Client: Which surface of the target does this nanobody cover? The target is an XRE family transcriptional regulator from Cupriavidus necator.

Target sequence: MFCFEYGTSNVYAQLGFADAEEIPLKANIVKDITHRIQVSGLRLSEAATLLETSQSDLLLALCGKFQSFRAAELHNWLDRLSIFLR

Starting nanobody: QVQLQESGGGLVQAGGSLRLSCAASGRTFIIAFIGWFRQAPGKEREFVATVRLKDGTTVYADFVKGRFTLSRDNAKNMVYLQMNSLKPEDTAVYYCGARLGPRYSTSSSTYHYWGQGTQVTVSS

Backbone model:
Amino acid sequence: MFCFEYGTSNVYAQLGFADAEEIPLKANIVKDITHRIQVSGLRLSEAATLLETSQSDLLLALCGKFQSFRAAELHNWLDRLSIFLR
Amino acid sequence: QVQLQESGGGLVQAGGSLRLSCAASGRTFIIAFIGWFRQAPGKEREFVATVRLKDGTTVYADFVKGRFTLSRDNAKNMVYLQMNSLKPEDTAVYYCGARLGPRYSTSSSTYHYWGQGTQVTVSS
């Protein structure tokens, strides 16, 4: 799991288990991004390169700090991963 | 993470042919496109051709006009540029580049890994 490297709990997974109506749409997008990276075999650095973003920004989003990212950016990341995995 | 090595350059007379090779090694599964670019002295790096490794779709620069053919051998992690009907203006250092991004590009700045280059010299 990407968040273990920084010693943080997986806040995204905890939010998913709670499944409250307040869970933002971005959390669902990030959940899908996380899954696609995990099944792809990409290292975090390679995923960041493919998504044309920094490794630190990608890690922040994957570890639950995604609210500062625009939904359009997160959708673009998901699109890029979907094309790569095809 | 990915290494590229060009080979096959040399000196050839106008009208002649050369076959350039690009050998990829390392984590080659992450590569979406391999493209060829060239750079003559005093000029900017110029797009020649690119191929999508998954399906073999190729794009050529307009100046190629059917003289060059790009092909791939995914089992060997090789891409080949067959250059025919060579002209003195084709003289340049030829580079192969690897692009991880999902869509083709003719811009060298979007290619993420590069070889060292191979010299092609076409004498008149």
């Amino acid at each position: 799991m990407f968040c273990f490297e920084y010693g943080t709990s997986n806040v995204y997974a905890q939010l998913g288990f709670a499944d409250a109506e307040e869970i933002p749409l971005k959390a669902n997008i990030v959940k899908d991004i996380t899954h696609r990276i995990q099944v792809s075999g990409l290292r975090l650095s390679e995923a960041a390169t493919l998504l044309e973003t920094s490794q630190s920004d990608l890690l922040l989003a994957l570890c639950g700090k995604f609210q500062s990212f625009r939904a359009a950016e997160l959708h673009n990341w998901l699109d890029r991963l979907s094309i790569f995995l095809r | 993470q990915v290494q590229l090595q060009e080979s096959g350059g040399g000196l050839v007379q106008a009208g002649g042919s050369l076959r350039l090779s690009c050998a990829a090694s390392g984590r080659t599964f992450i590569i979406a496109f391999i493209g060829w670019f060239r750079q003559a002295p005093g000029k900017e790096r110029e797009f020649v051709a690119t191929v999508r490794l998954k399906d073999g779709t190729t794009v050529y620069a307009d100046f190629v006009k059917g003289r060059f053919t790009l092909s791939r051998d995914n089992a060997k992690n090789m891409v080949y540029l067959q250059m025919n009907s060579l002209k003195p203006e084709d003289t340049a250092v030829y580079y192969c580049g690897a692009r991880l991004g999902p869509r083709y590009s003719t811009s060298s700045s979007t290619y993420h890994y590069w070889g060292q280059g191979t010299q092609v010299t076409v004498s008149s």

Consultant: It covers two helical stretches and their adjoining loops, roughly G41 to E52 and N76 to R86, where hydrophobic side chains lie among charged ones. Numbering is sequential along each chain, not an antibody scheme. Every structure and outcome here is predicted, and none is measured.

Client: The first round is R99N, in the binder's CDR3. What happens?

Consultant: Predicted affinity falls sharply. R99 forms a salt bridge with target E52, and with asparagine the nanobody cannot be placed reliably. A short, neutral amide probably cannot replace that charge pair. The starting sequence remains the working design.

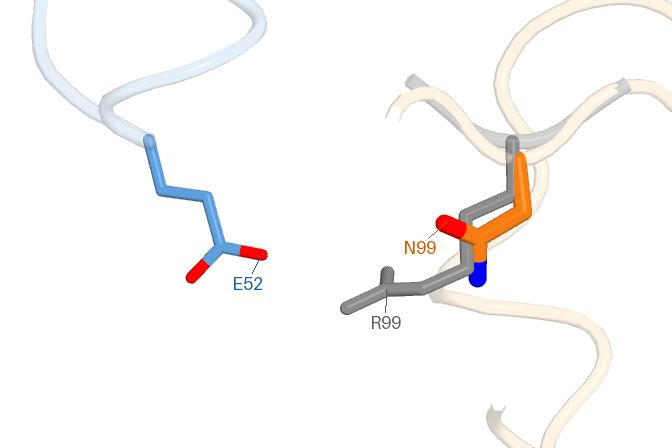
R99N overlaid on the earlier pose near target E52, with the old side chain gray, the new one orange and target residues blue. Here and below, any dashes link polar atoms that lie close in one sampled model; some don't hold up in repeat predictions, and the text doesn't count them.

Client: What about H112N, also in CDR3?

Consultant: It is far superior by the score and becomes the working design. Histidine and asparagine both rest against target T49, while binder L100 gains contact with target E46. The smaller residue may let the loop settle better, though its own contacts do not explain the gain.

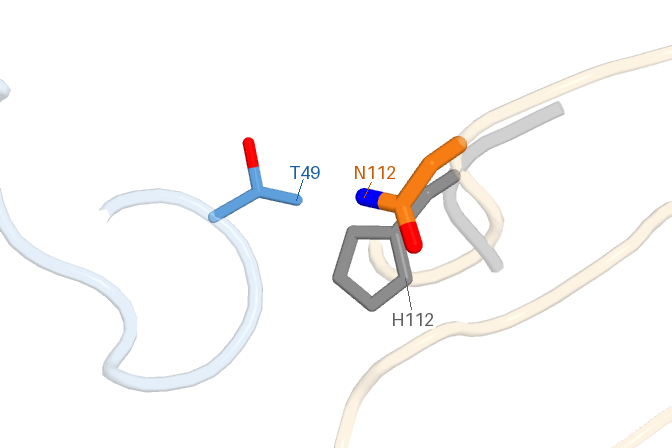
H112N beside target T49.

Client: How do R27T and I30M do together in CDR1?

Consultant: The pair is far inferior by the score. R27 hydrogen-bonds to the backbone of target G41, lies against R43 and E46, and forms a salt bridge with E46. Binder I30 touches target L42 and E46. The variant has no trustworthy pose, and this round cannot separate the two mutations.

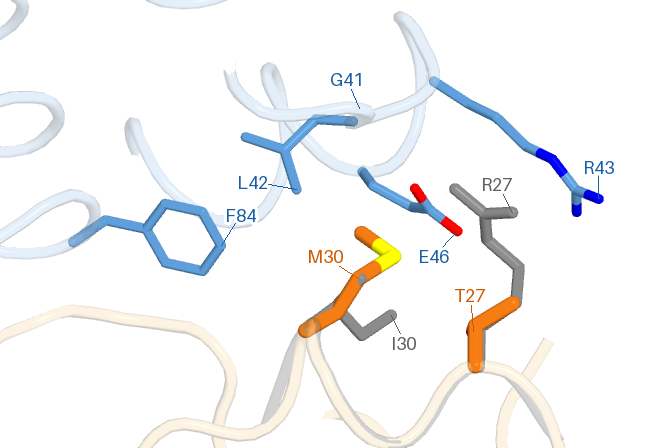
R27T and I30M overlaid on the earlier pose, with target G41, L42, R43 and E46.

Client: And R27K alone, which keeps the positive charge?

Consultant: Predicted affinity falls steeply, and no convincing complex emerges. Charge alone seems insufficient. Arginine's flat guanidinium group offers hydrogen bonds in several directions, and lysine may be unable to engage target G41 and E46 together.

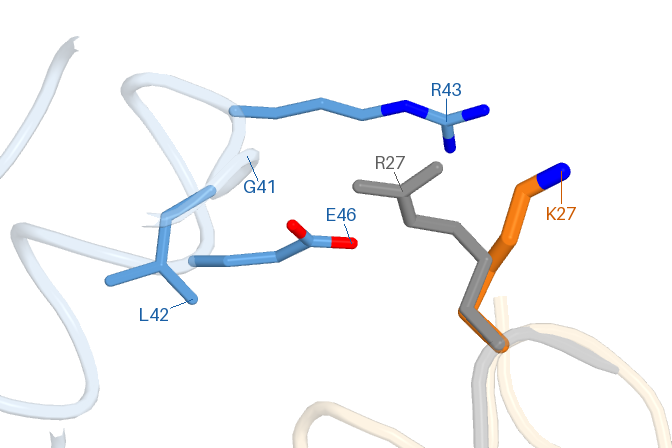
R27K on the earlier pose, near target G41, R43 and E46.

Client: What if R27E reverses the charge?

Consultant: That is also far inferior by the score, with no dependable placement. Glutamate could relieve the repulsion between binder R27 and target R43, but it would put an acid beside target E46, the former salt bridge partner. R27 stays.

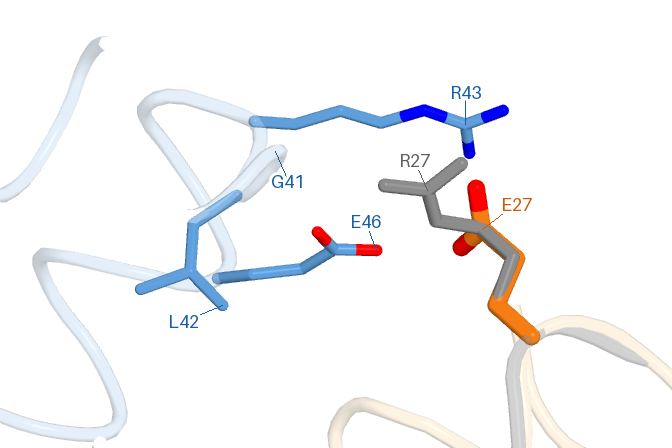
R27E on the earlier pose, near target G41, R43 and E46.

Client: Back in CDR3, what does R103Y do?

Consultant: Predicted affinity rises, and Y103 joins the working design. The arginine pairs with target D79 but sits near the like charge of R80. Tyrosine gives up the salt bridge and lies against target R80 and I83, while binder L100 picks up target L50. Removing repulsion and adding a broad ring plausibly outweigh the lost pair.

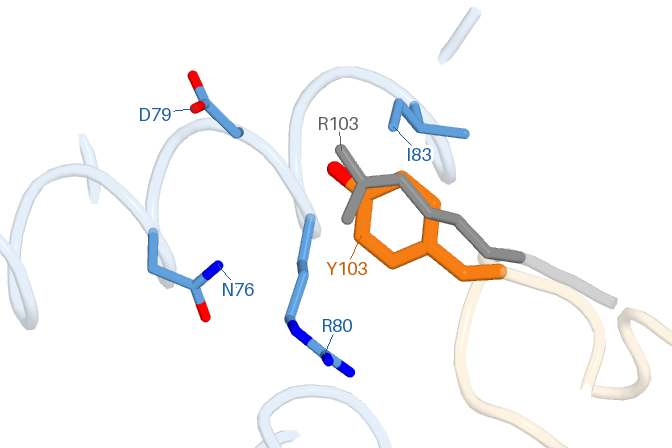
R103Y with target N76, D79, R80 and I83.

Client: How does L100N fare in the same loop?

Consultant: By the score it is far inferior. L100 covers target E46, T49 and L50, whereas the variant's position is uncertain. Asparagine is similar in size but polar, so it probably suits those residues' carbon surfaces poorly.

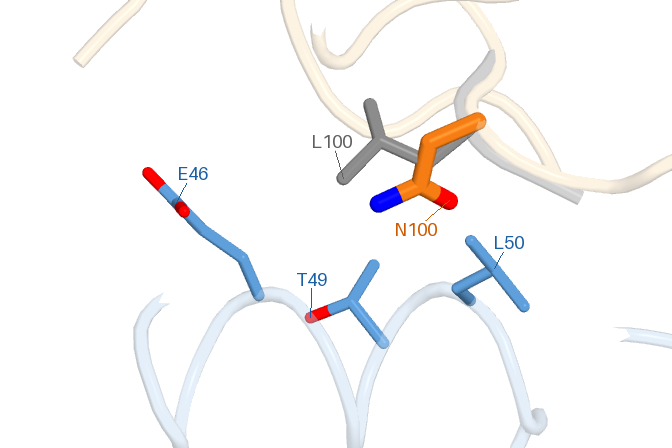
L100N superimposed on the earlier pose, with target E46, T49 and L50.

Client: This round combines F29R in CDR1 with P102D in CDR3. What is the result?

Consultant: A large fall in predicted affinity. F29 sits against target G41 and F84, and P102 against target L50, R80 and I83. No reliable pose survives the swap. Placing charges on these largely nonpolar surfaces may be costly, but either mutation could be responsible.

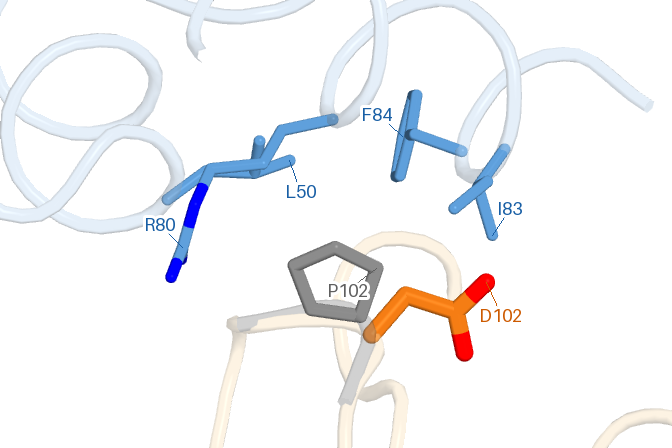
P102D on the earlier pose, among target L50, R80, I83 and F84.

Client: What comes of I30K in CDR1?

Consultant: It is far inferior to the working design by the score. I30 nestles against target L42 and E46, while the lysine variant finds no clear binding mode. Although the nearby acid might attract lysine, the spot appears to favor a compact hydrophobic group.

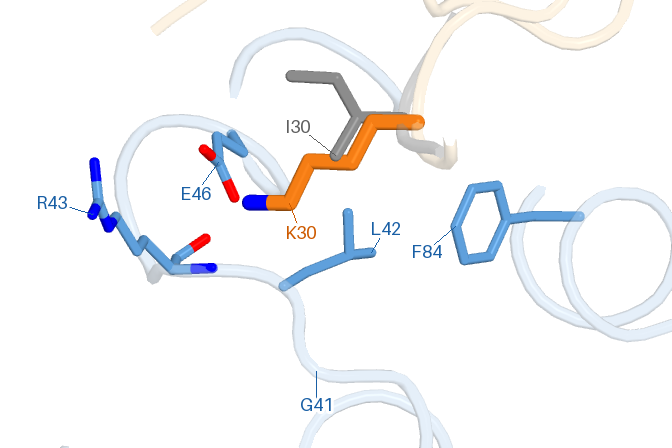
I30K overlaid on the earlier pose, with target L42, R43, E46 and F84.

Client: And G101A with P102V, neighbors in CDR3?

Consultant: Together they raise predicted affinity, and both are carried forward. G101 only grazes target L50 and R80, whereas alanine meets target E52. Valine keeps proline's contacts with target R80 and I83 and trades L50 for F84. Binder L100 also loses target L50. The loop may fit better overall, but neither mutation can be credited alone.

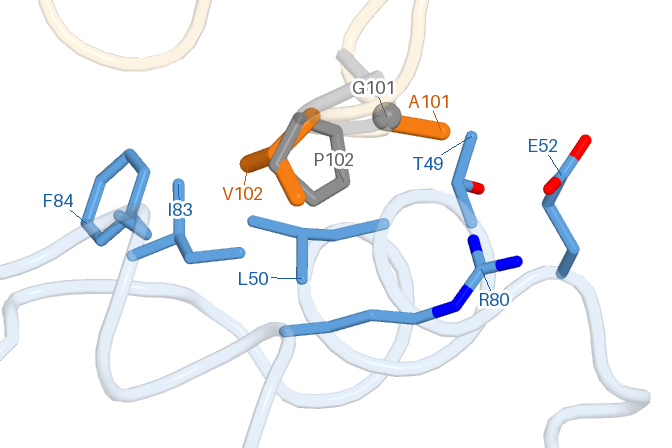
G101A and P102V with target L50, E52, R80, I83 and F84.

Client: What does I30L do in CDR1?

Consultant: Predicted affinity falls a long way. Leucine still touches target E46 but loses L42. Binder F29 also comes off target G41, and binder L100 off target E46. Since leucine and isoleucine are isomers, the likely cause is shape, with the shifted branch disturbing the surrounding fit.

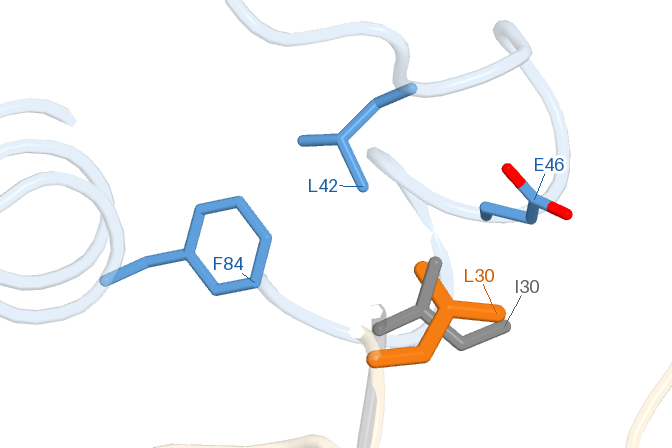
I30L beside target L42, E46 and F84.

Client: How about F29W in CDR1 with R99K in CDR3?

Consultant: The combination is far inferior by the score and yields no credible pose. In the working design, F29 meets target G41 and F84, and R99 pairs with target E52 despite the positive R80 nearby. Tryptophan may be too bulky, or lysine may pair less well; the effects are not separated.

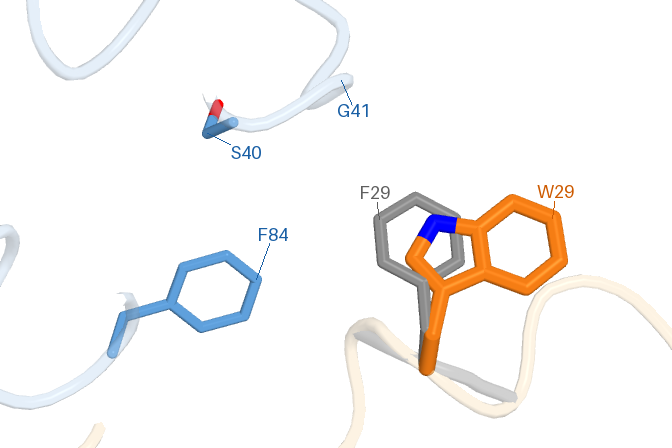
F29W on the earlier pose, near target S40, G41 and F84.

Client: What happens with I30V?

Consultant: Predicted affinity is essentially unchanged, so the working design keeps I30. Valine preserves the contacts with target L42 and E46. Like isoleucine, it branches at the beta carbon, next to the backbone. Leucine, lysine and methionine do not, which suggests that this branching matters here.

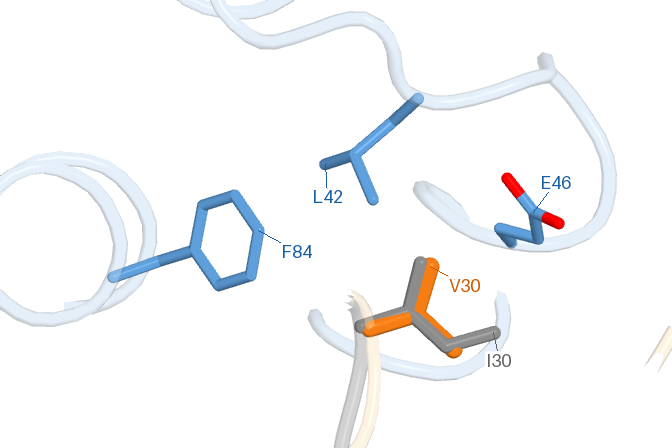
I30V beside target L42, E46 and F84.

Client: How does F29G in CDR1 do alongside Y103L in CDR3?

Consultant: The score puts that variant far below the working design, and its placement is unresolved. Glycine removes the ring facing target G41 and F84, while leucine replaces the ring against target R80 and I83. Either loss could matter.

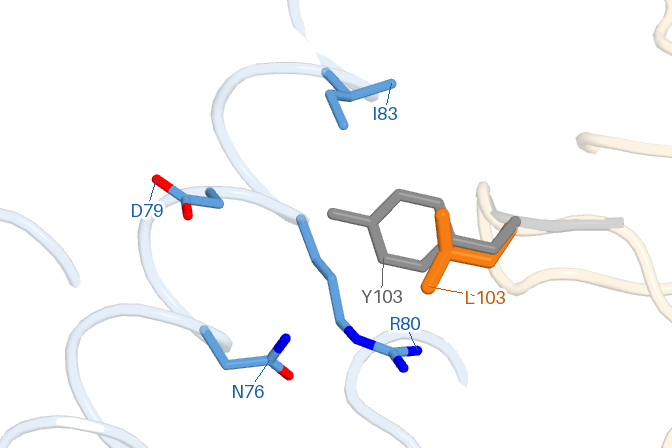
Y103L superimposed on the earlier pose, with target D79, R80 and I83.

Client: What does R27K give in the current working design?

Consultant: Once again, predicted affinity falls sharply. R27 still engages target G41, R43 and E46, and lysine again leaves no dependable pose. The intervening CDR3 mutations apparently do not ease the need for arginine.

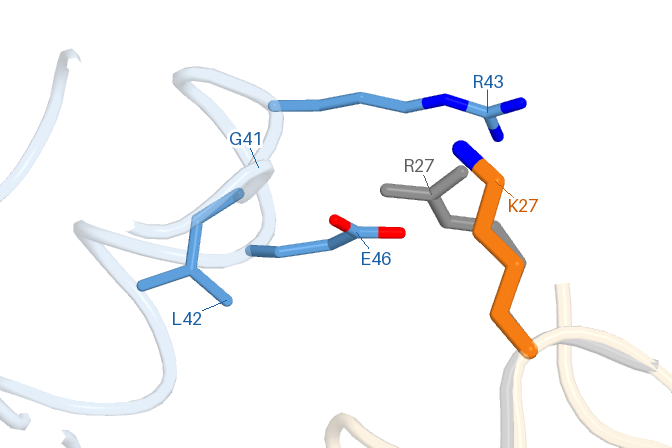
R27K overlaid on the earlier pose, with target G41, L42, R43 and E46.

Client: And F29G by itself?

Consultant: It is far inferior by the score. Without the phenyl ring against target G41 and F84, the complex is no longer convincingly modelled, perhaps also because glycine loosens CDR1. This mutation alone could account for the result with Y103L, whose own effect remains unknown.

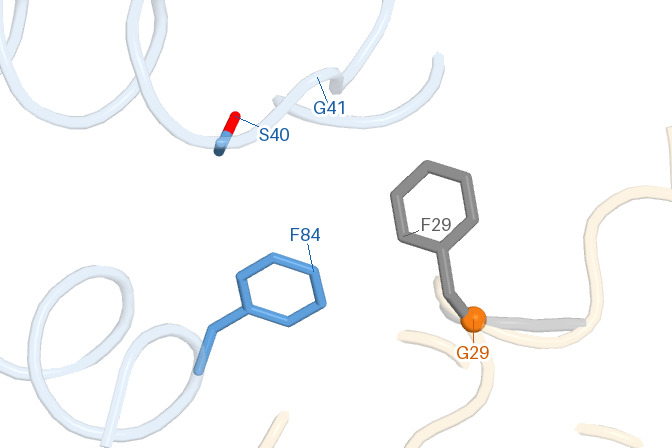
F29G on the earlier pose, near target S40, G41 and F84.

Client: What about N112S in CDR3?

Consultant: The two designs are about level by the score, and N112 stays. Asparagine rests on target T49, which serine merely brushes, while binder A101 gains target L50. Both small polar residues seem to suit this position, so close contact with T49 may matter little here.

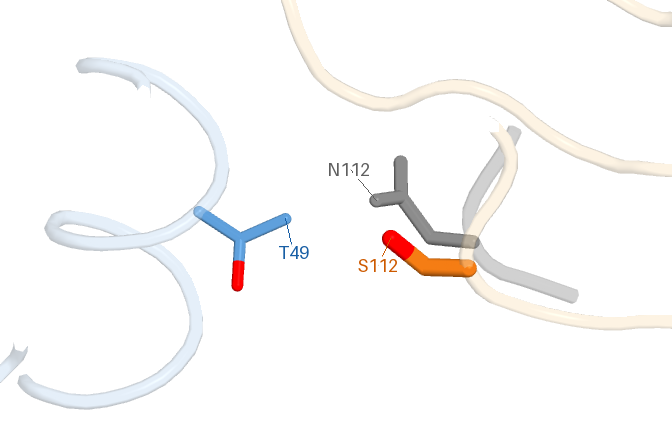
N112S beside target T49.

Client: How does L100V fare in that loop?

Consultant: Predicted affinity falls heavily. L100 lies across target E46 and T49, and the valine variant cannot be positioned with confidence. Valine is hydrophobic but shorter. Taken with L100N, this suggests that the site needs both leucine's reach and its nonpolar character.

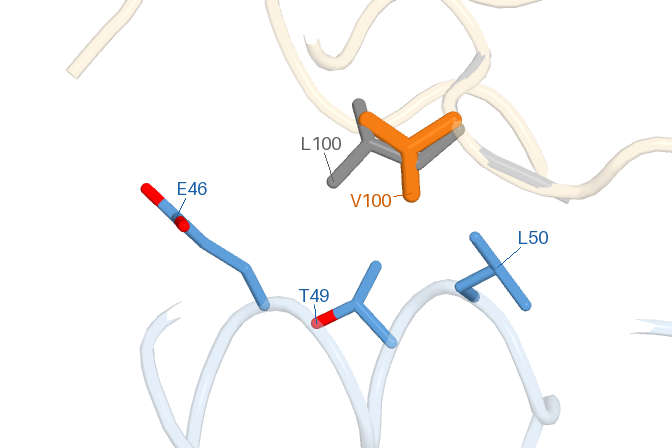
L100V on the earlier pose, with target E46, T49 and L50.

Client: Which design is best overall?

Consultant: The one carrying H112N, R103Y, G101A and P102V. It is far superior to the start by the score, and its interface is predicted with confidence.

Final sequence: QVQLQESGGGLVQAGGSLRLSCAASGRTFIIAFIGWFRQAPGKEREFVATVRLKDGTTVYADFVKGRFTLSRDNAKNMVYLQMNSLKPEDTAVYYCGARLAVYYSTSSSTYNYWGQGTQVTVSS

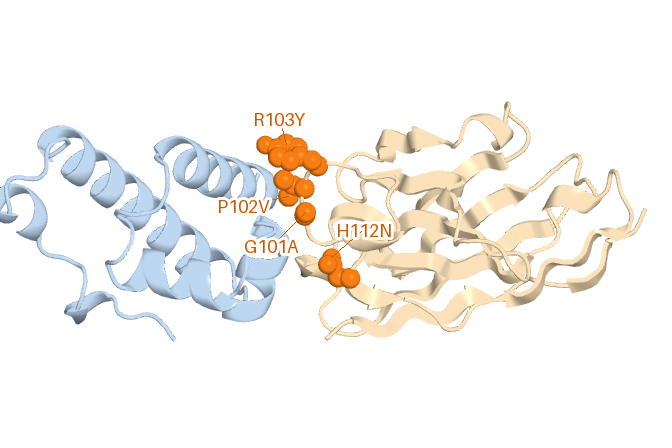
The whole final complex, with the target pale blue, the binder pale orange and the side chains that differ from the start as orange spheres.

Client: So what does this target want from a binder?

Consultant: In CDR1, the predictions favor arginine at 27 for target G41 and E46, phenylalanine at 29 against target G41 and F84, and isoleucine or valine at 30 against target L42 and E46. In CDR2, K54 hydrogen-bonds to the backbone of target F84 and R86, although no round tests it.

In CDR3, they favor arginine at 99 for target E52, leucine at 100 across target E46 and T49, and alanine and valine together at 101 and 102. Tyrosine is preferred to arginine at 103, against target R80 and I83, and a small polar residue suits 112 better than histidine.

They argue against giving up the arginines at 27 and 99, removing the ring at 29, or putting polar or charged groups at 30 and 100. Even R27K, I30L and L100V sharply lower predicted affinity, so this surface appears to select for side chain shape as well as chemical class.